Side-Chain Recognition on the Sheet of a DUF1934 Protein

A tyrosine lies among methionine and valine side chains on a β-sheet, offering a partner both an aromatic ring and a hydroxyl group. It belongs to the target, a DUF1934 domain-containing protein from Anaerovibrio, and the sequence shown may be just one domain of that protein. The binder is a 67-residue miniprotein. Every structure here, like every gain, loss or lack of effect, is computed rather than measured.

Target sequence: MGLEGNMIKIMVSTTGHQRGSDGIVEKVDHQTEGQYYCRNGKHYIKYCDDSLTKDDSVRTTLKTDGGDFFVFRRGAVDTDMRFSLGKTTSTLYRTPYSIMEIKISTKRLAIDIGEATGQVDLCYDMAVNDTLVGEYELQIKIIPSACKQAASPGAPR

Starting binder: MRSRRIRFRLYLGFFPFEFDVPVPDDDDDEGRLLKEFFEFFKAFLKKNGRFNPRAFKRAFEEYLRRR

This is the structural model for those sequences.
Amino acid sequence: MGLEGNMIKIMVSTTGHQRGSDGIVEKVDHQTEGQYYCRNGKHYIKYCDDSLTKDDSVRTTLKTDGGDFFVFRRGAVDTDMRFSLGKTTSTLYRTPYSIMEIKISTKRLAIDIGEATGQVDLCYDMAVNDTLVGEYELQIKIIPSACKQAASPGAPR
Amino acid sequence: MRSRRIRFRLYLGFFPFEFDVPVPDDDDDEGRLLKEFFEFFKAFLKKNGRFNPRAFKRAFEEYLRRR
């Protein structure tokens, strides 16, 4: 129990696609380093991304116990998204420059996360200020980063 | 006129919308630009009742060129 609170370094990989309201598909394939811990049966995944500009950042926390899937963002963007299968949920998307209402309609949600390893499969629609922005299908994978310091492209060969 | 490009990453969920926006080299007010971006984005959604990222990008770049 006490050891479940220990942070584990992970790689977070997001792949998927977004279909715009015009039917055109955009793809995403993103990888970043992050941190994982588990506390009281809840999985937490934390990472940072570039924000609106190069000088701002957004800290993201993914949280789940196998039921609903939560995404908390803080920094250049503040928002609290809840993905709940078969439901439409609302949140505010806050920046220093604007506030918008986000509505999320979760169509598929499958969570298979163990100790620092696993994946989330997610399909949802998103609306901003009641306008449909896109339909999303995503897979989020995490794996431990145990051998990150391996001699890789940094060697001047 | 000489300009530089600024990349905006708009995280609406898990899919970042990226926009490269031309800014005159002598314009350092990124806060004003971001405010204009969000006001334009909200107006675009309200007028069109739907969102096409490519059409939005073209419209915003044209807006910036003309003002």

The tyrosine is the target's Tyr93. The binder approaches it with its first helix and with the loop between its two strands, which also reaches the target's Arg73 and Tyr124. Each candidate is made from the baseline, the best design so far, and compared with it. Mutations are always in the binder, and the residues they touch are the target's.

1. The first candidate is R9A/L34M/F41V. Arg9, on the first strand, grazes the target's Asp50, Ser51 and Leu52, while Leu34 and Phe41, on the first helix, rest against Tyr97 and Met100, respectively. Predicted binding is essentially unchanged, and the starting design remains the baseline. Met34 keeps the Tyr97 contact, Ala9 brushes Tyr93, and Val41 hardly reaches Met100. The binder's Arg50 gains a salt bridge to the target's Asp22 as Asn52 loses its hydrogen bond there, so gains and losses may cancel.

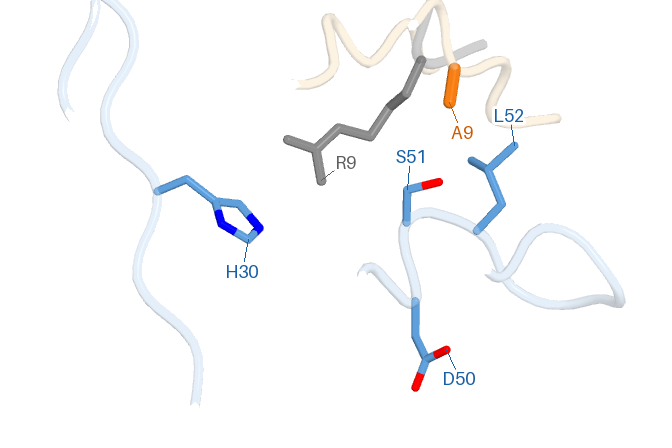
R9A near the target's Asp50, Ser51 and Leu52, with the old side chain in gray, the new one in orange and target residues in blue. Only one of the repeated predictions is pictured each time, with dashes for its possible hydrogen bonds; a bond that most other predictions lack is treated as absent in the text.

2. R50D reverses the charge of a binder loop residue that leans on the target's Ser21. Computed binding stays about level, and the mutation is not kept. Asp50 hydrogen-bonds to the same serine, which suggests that this contact does not depend on a positive charge.

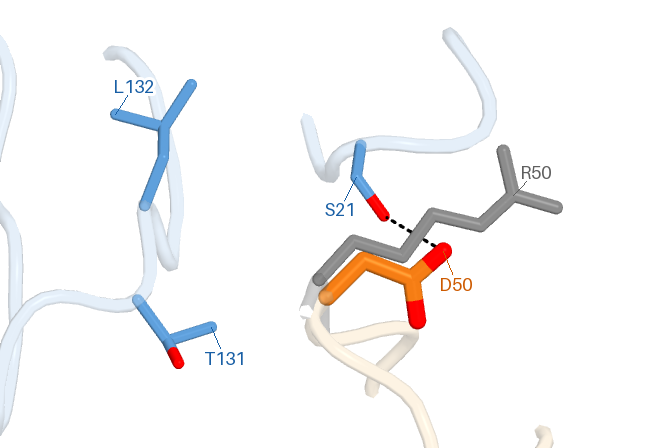
R50D with the target's Ser21, Thr131 and Leu132.

3. F15I/L34K/F38Y alters both loop and helix. Phe15 contacts the target's Val28, Leu34 contacts Tyr97, and Phe38 lies across Tyr93, Thr95, Tyr97, Ser98 and Met100. Predicted affinity increases, and all three mutations enter the baseline. Ile15 adds contacts with Thr14 and Leu138, and Lys34 forms a salt bridge with Asp56. Tyr38 preserves the ring's packing while gaining a hydrogen bond to Tyr93. Each change could plausibly help, but this candidate cannot apportion the credit.

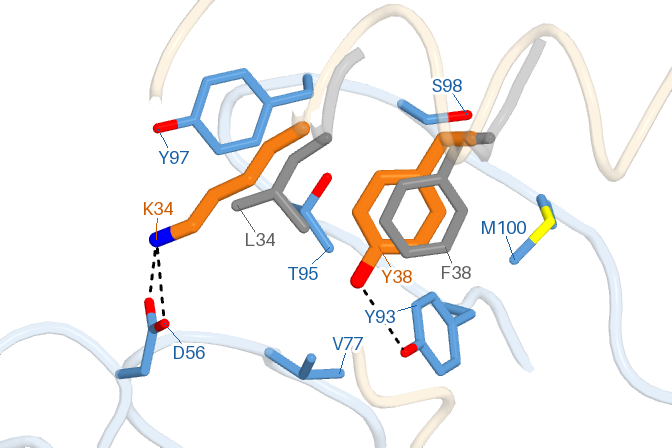
F38Y and L34K with the target's Asp56, Tyr93, Thr95, Tyr97, Ser98 and Met100.

4. In L12D/E39Y/R50K, the loop residue Leu12 starts out nestled among the target's Tyr93, Ile102, Met126 and Val128. Glu39 only skims Tyr97 and Ser98, and Arg50 meets Ser21. Computed binding goes down sharply, and the baseline stands. The complex cannot be modelled with confidence, so no new contacts can be described. L12D is the likeliest cause, since burying a carboxylate among nonpolar groups is costly, although it is not tested alone.

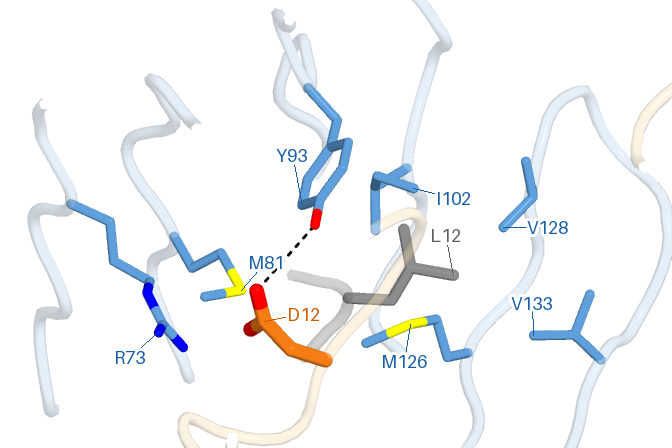
L12D with the target's Tyr93, Ile102, Met126 and Val128.

5. R9Y puts an aromatic ring in place of the strand arginine, which now touches the target's Asp50. With predicted binding nearly unchanged, Arg9 stays. Tyr9 lies against Leu52 and Asp56, while the binder's Tyr11 loses contact with Asp49. Alanine, arginine and tyrosine have all appeared here without an evident effect, so the position seems permissive.

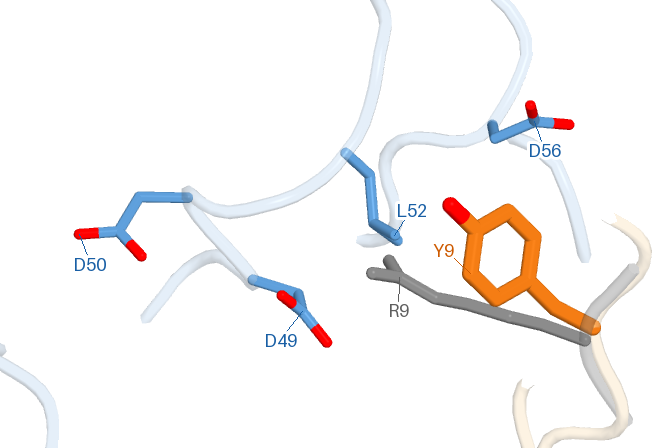
R9Y with the target's Asp49, Asp50, Leu52 and Asp56.

6. Y38S removes the ring that spans the target's Tyr93, Thr95, Tyr97, Ser98 and Met100 and whose hydroxyl bonds to Tyr93. This is predicted to diminish binding greatly, and Tyr38 is retained. Serine makes only glancing contacts, and the binder's Lys42 loses its hydrogen bond to Ser98. A hydroxyl on so short a side chain apparently cannot replace a ring that covers the patch.

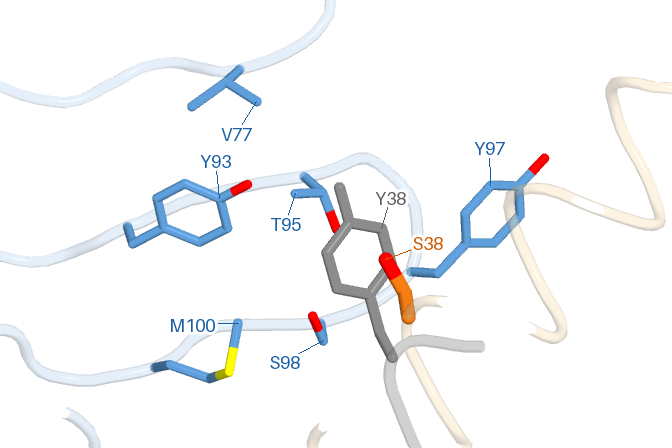
Y38S with the target's Tyr93, Thr95, Tyr97, Ser98 and Met100.

7. Next comes L10I/K34R/P53I. Leu10, on the first strand, grazes the target's Tyr93, and Lys34 pairs with Asp56 while touching Tyr97. Pro53, in the second helix, has no lasting target contact. Predicted affinity decreases, and none of the mutations is kept. Arg34 retains Tyr97 but not the salt bridge, Ile10 brushes Tyr93 and Met100, and Ile53 brushes Glu26. The binder's Leu12 also slips off Tyr93, although new backbone hydrogen bonds appear elsewhere. The loop may have shifted, but no single mutation can be blamed.

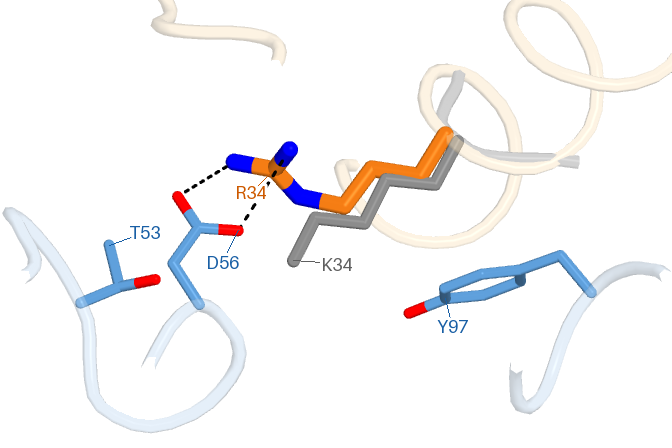
K34R with the target's Thr53, Asp56 and Tyr97.

8. K35Y replaces a helix lysine that lies against the target's Tyr97. Predicted binding is about the same, so the baseline holds. Tyr35 touches the same residue, and an aromatic ring seems to offer little here beyond what lysine's hydrocarbon stem provides.

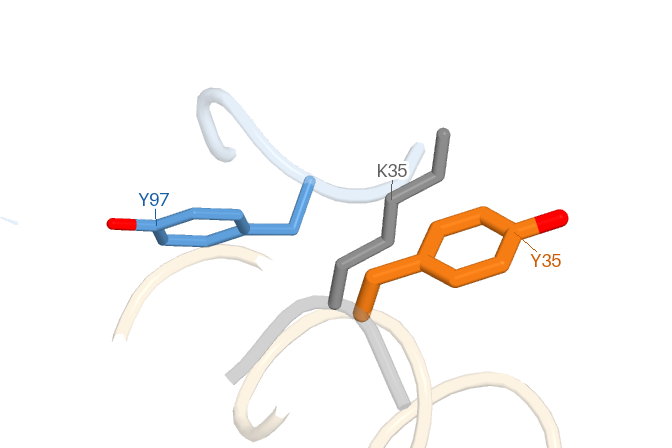
K35Y beside the target's Tyr97.

9. K34L restores the original leucine in place of a lysine that touches the target's Tyr97 and forms a salt bridge with Asp56. Computed binding goes up, and this candidate becomes the baseline. Leu34 keeps Tyr97 and gives up the ion pair. Elsewhere, the binder's Ile15 gains His30, and Tyr38 loses Tyr97. An exposed salt bridge often barely repays the cost of shedding water, so nonpolar packing may serve better. The earlier gain from F15I/L34K/F38Y thus appears to come from F15I, F38Y or both.

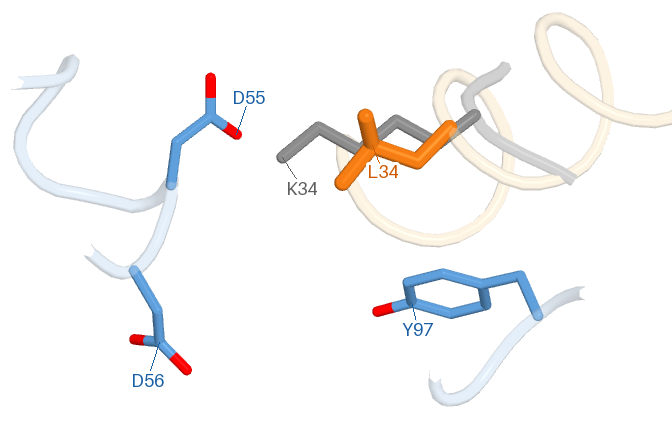
K34L with the target's Asp55, Asp56 and Tyr97.

10. P16L changes a loop proline that only just reaches the target's Arg73. Predicted binding is reduced, and the proline stays. Leu16 finds no stable partner. Although the binder's Arg9 gains a salt bridge to Asp56, Tyr11 loses its packing with Tyr93, and Leu12 parts from Ile102 and Met126. Proline's rigid backbone probably helps hold the loop in the shape these contacts need.

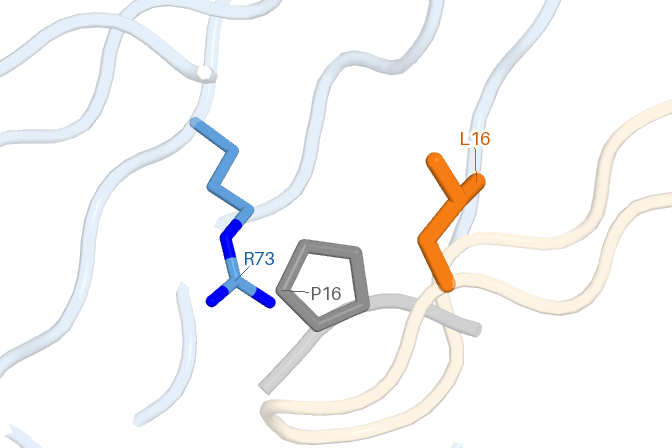
P16L near the target's Arg73.

11. F14V shrinks a loop residue whose ring contacts the target's Thr14, Leu62, Phe69, Leu138 and Ile140, and whose backbone hydrogen-bonds to Arg73 and Tyr124. The mutation is predicted to boost binding and joins the baseline. Val14 keeps both hydrogen bonds and sits against Tyr124, Leu138 and Ile140, while the binder's Tyr11 gains a backbone bond to Arg73. The smaller side chain may let the loop seat more comfortably, even though it reaches less of the pocket.

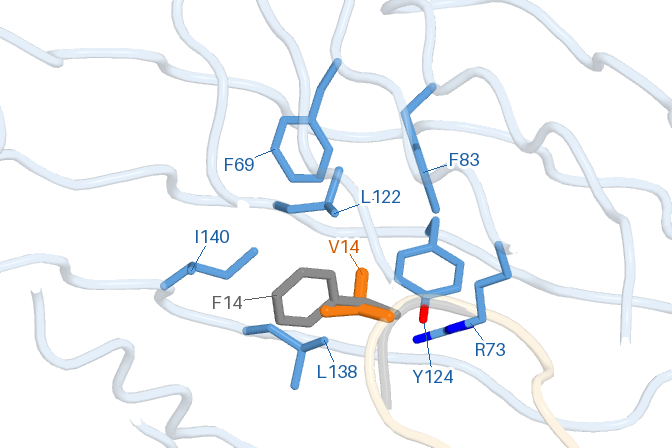
F14V with the target's Phe69, Arg73, Tyr124, Leu138 and Ile140.

12. L45S/G49L/R54Y spans the first helix, the following loop and the second helix. Leu45 rests on the target's Val128 and Thr131, Gly49 skims Thr131, and Arg54 skims Glu26. Computed binding goes down, leaving the baseline as it is. Ser45 and Leu49 make backbone hydrogen bonds to Thr131 and Leu132, respectively, and Tyr54 bonds to Glu26, but position 45 no longer covers Val128. The new polar contacts may fail to offset the loss of leucine's bulk or glycine's flexibility.

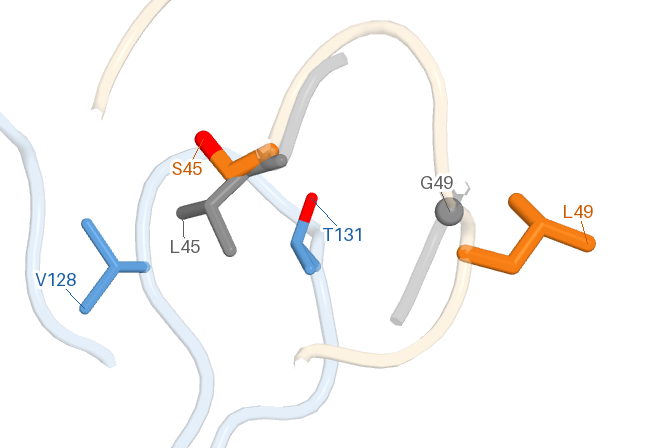
L45S and G49L with the target's Val128 and Thr131.

13. In G13I/V14F/K42N, Gly13 begins with a backbone hydrogen bond to the target's Arg73. Val14 bonds to Arg73 and Tyr124 and contacts Leu138 and Ile140, while Lys42 bonds to Ser98 and lies along Met100. Predicted affinity decreases steeply, and the candidate is dropped. Ile13 adds Tyr136, Asn42 adds a bond to Asn129, and Phe14 reaches deeper but lacks the Tyr124 bond. Undoing F14V probably accounts for some of the loss, and a branched residue in place of glycine may strain the loop.

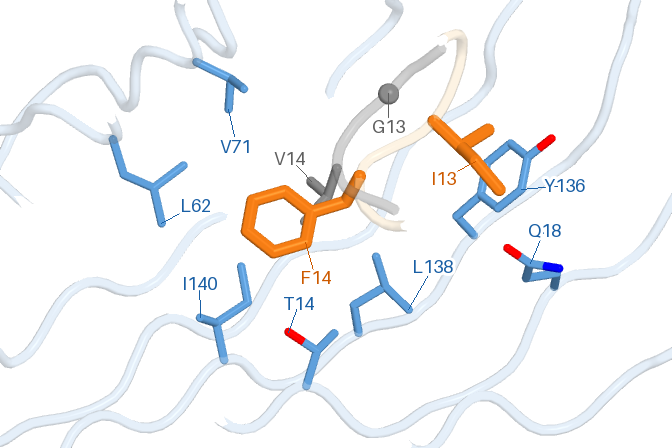
V14F and G13I with the target's Thr14, Leu62, Val71, Tyr136, Leu138 and Ile140.

14. L10Q introduces an amide at a strand position in light contact with the target's Tyr93. Predicted binding is greatly reduced, so Leu10 is kept. Gln10 hydrogen-bonds to Tyr93, and the bond from the binder's Tyr38 to that residue disappears. Glutamine may compete for the same partner, or leucine may support the binder's own core. A structural role would also fit the decline seen with the candidate containing L10I.

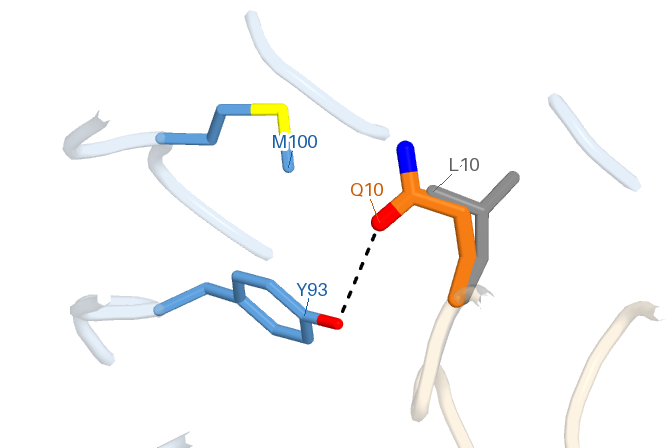
L10Q with the target's Tyr93 and Met100.

15. F51I exchanges a loop phenylalanine that lies on the target's Val133 and bonds through its backbone to Ser21. The change is predicted to diminish binding and is not adopted. Ile51 preserves both interactions, so the contacts do not explain the loss.

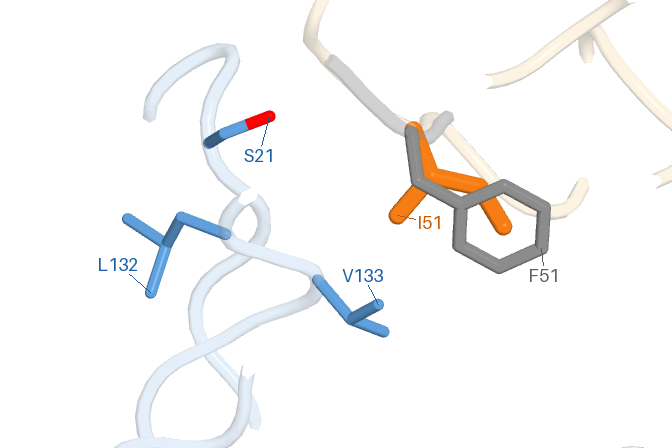
F51I with the target's Ser21, Leu132 and Val133.

16. E30I removes a charge from the first helix, where Glu30 grazes the target's Leu52 and Thr53. Computed binding hardly moves, and the baseline is unaltered. Ile30 only brushes Leu52, probably from too far away for its nonpolar surface to matter.

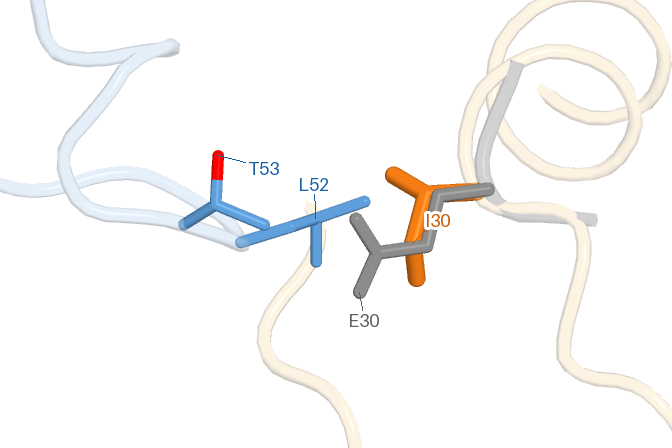
E30I with the target's Leu52 and Thr53.

The best design is the baseline established by candidate 11, which carries F14V/F15I/F38Y. Its predicted binding is greatly improved over the start, and its interface is modelled with confidence.

Final binder: MRSRRIRFRLYLGVIPFEFDVPVPDDDDDEGRLLKEFYEFFKAFLKKNGRFNPRAFKRAFEEYLRRR

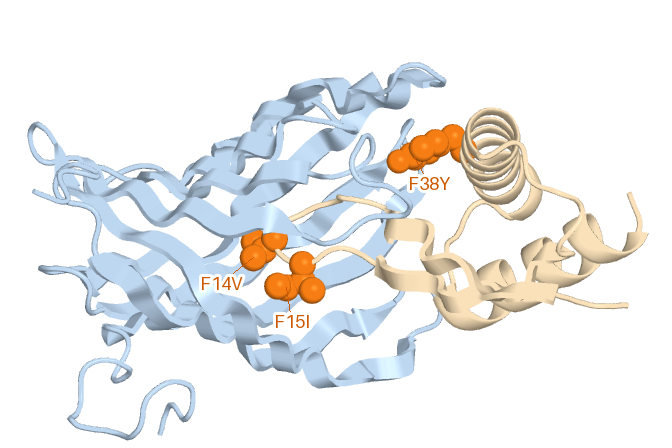
The final complex, with the target in pale blue, the binder in pale orange and the side chains that differ from the start as orange spheres.

The predictions favor a binder that surrounds the target's Tyr93 from both helix and loop. Position 38 needs a large ring, with tyrosine adding a hydrogen bond, and leucine at 34 suits the target's Tyr97 better than lysine does. In the loop, the favored arrangement has Tyr11 beside the target's Arg73 and Tyr93, Leu12 in the nonpolar patch around Met126, and a compact valine at 14 against Tyr124, Leu138 and Ile140. The binder's Ile15 extends this surface, and Leu10, Gly13 and Pro16 probably maintain the loop's shape. Farther along, the predictions favor keeping Lys42 at the target's Ser98, Leu45 on Val128 and Phe51 on Val133, while binder positions 9, 30, 35 and 50 tolerate the single changes tried. They argue against a small residue at 38, a polar one at 10 and the loss of proline at 16. Less certainly, they also discourage a charge at 12, bulk at 13 and trading nonpolar packing for extra hydrogen bonds.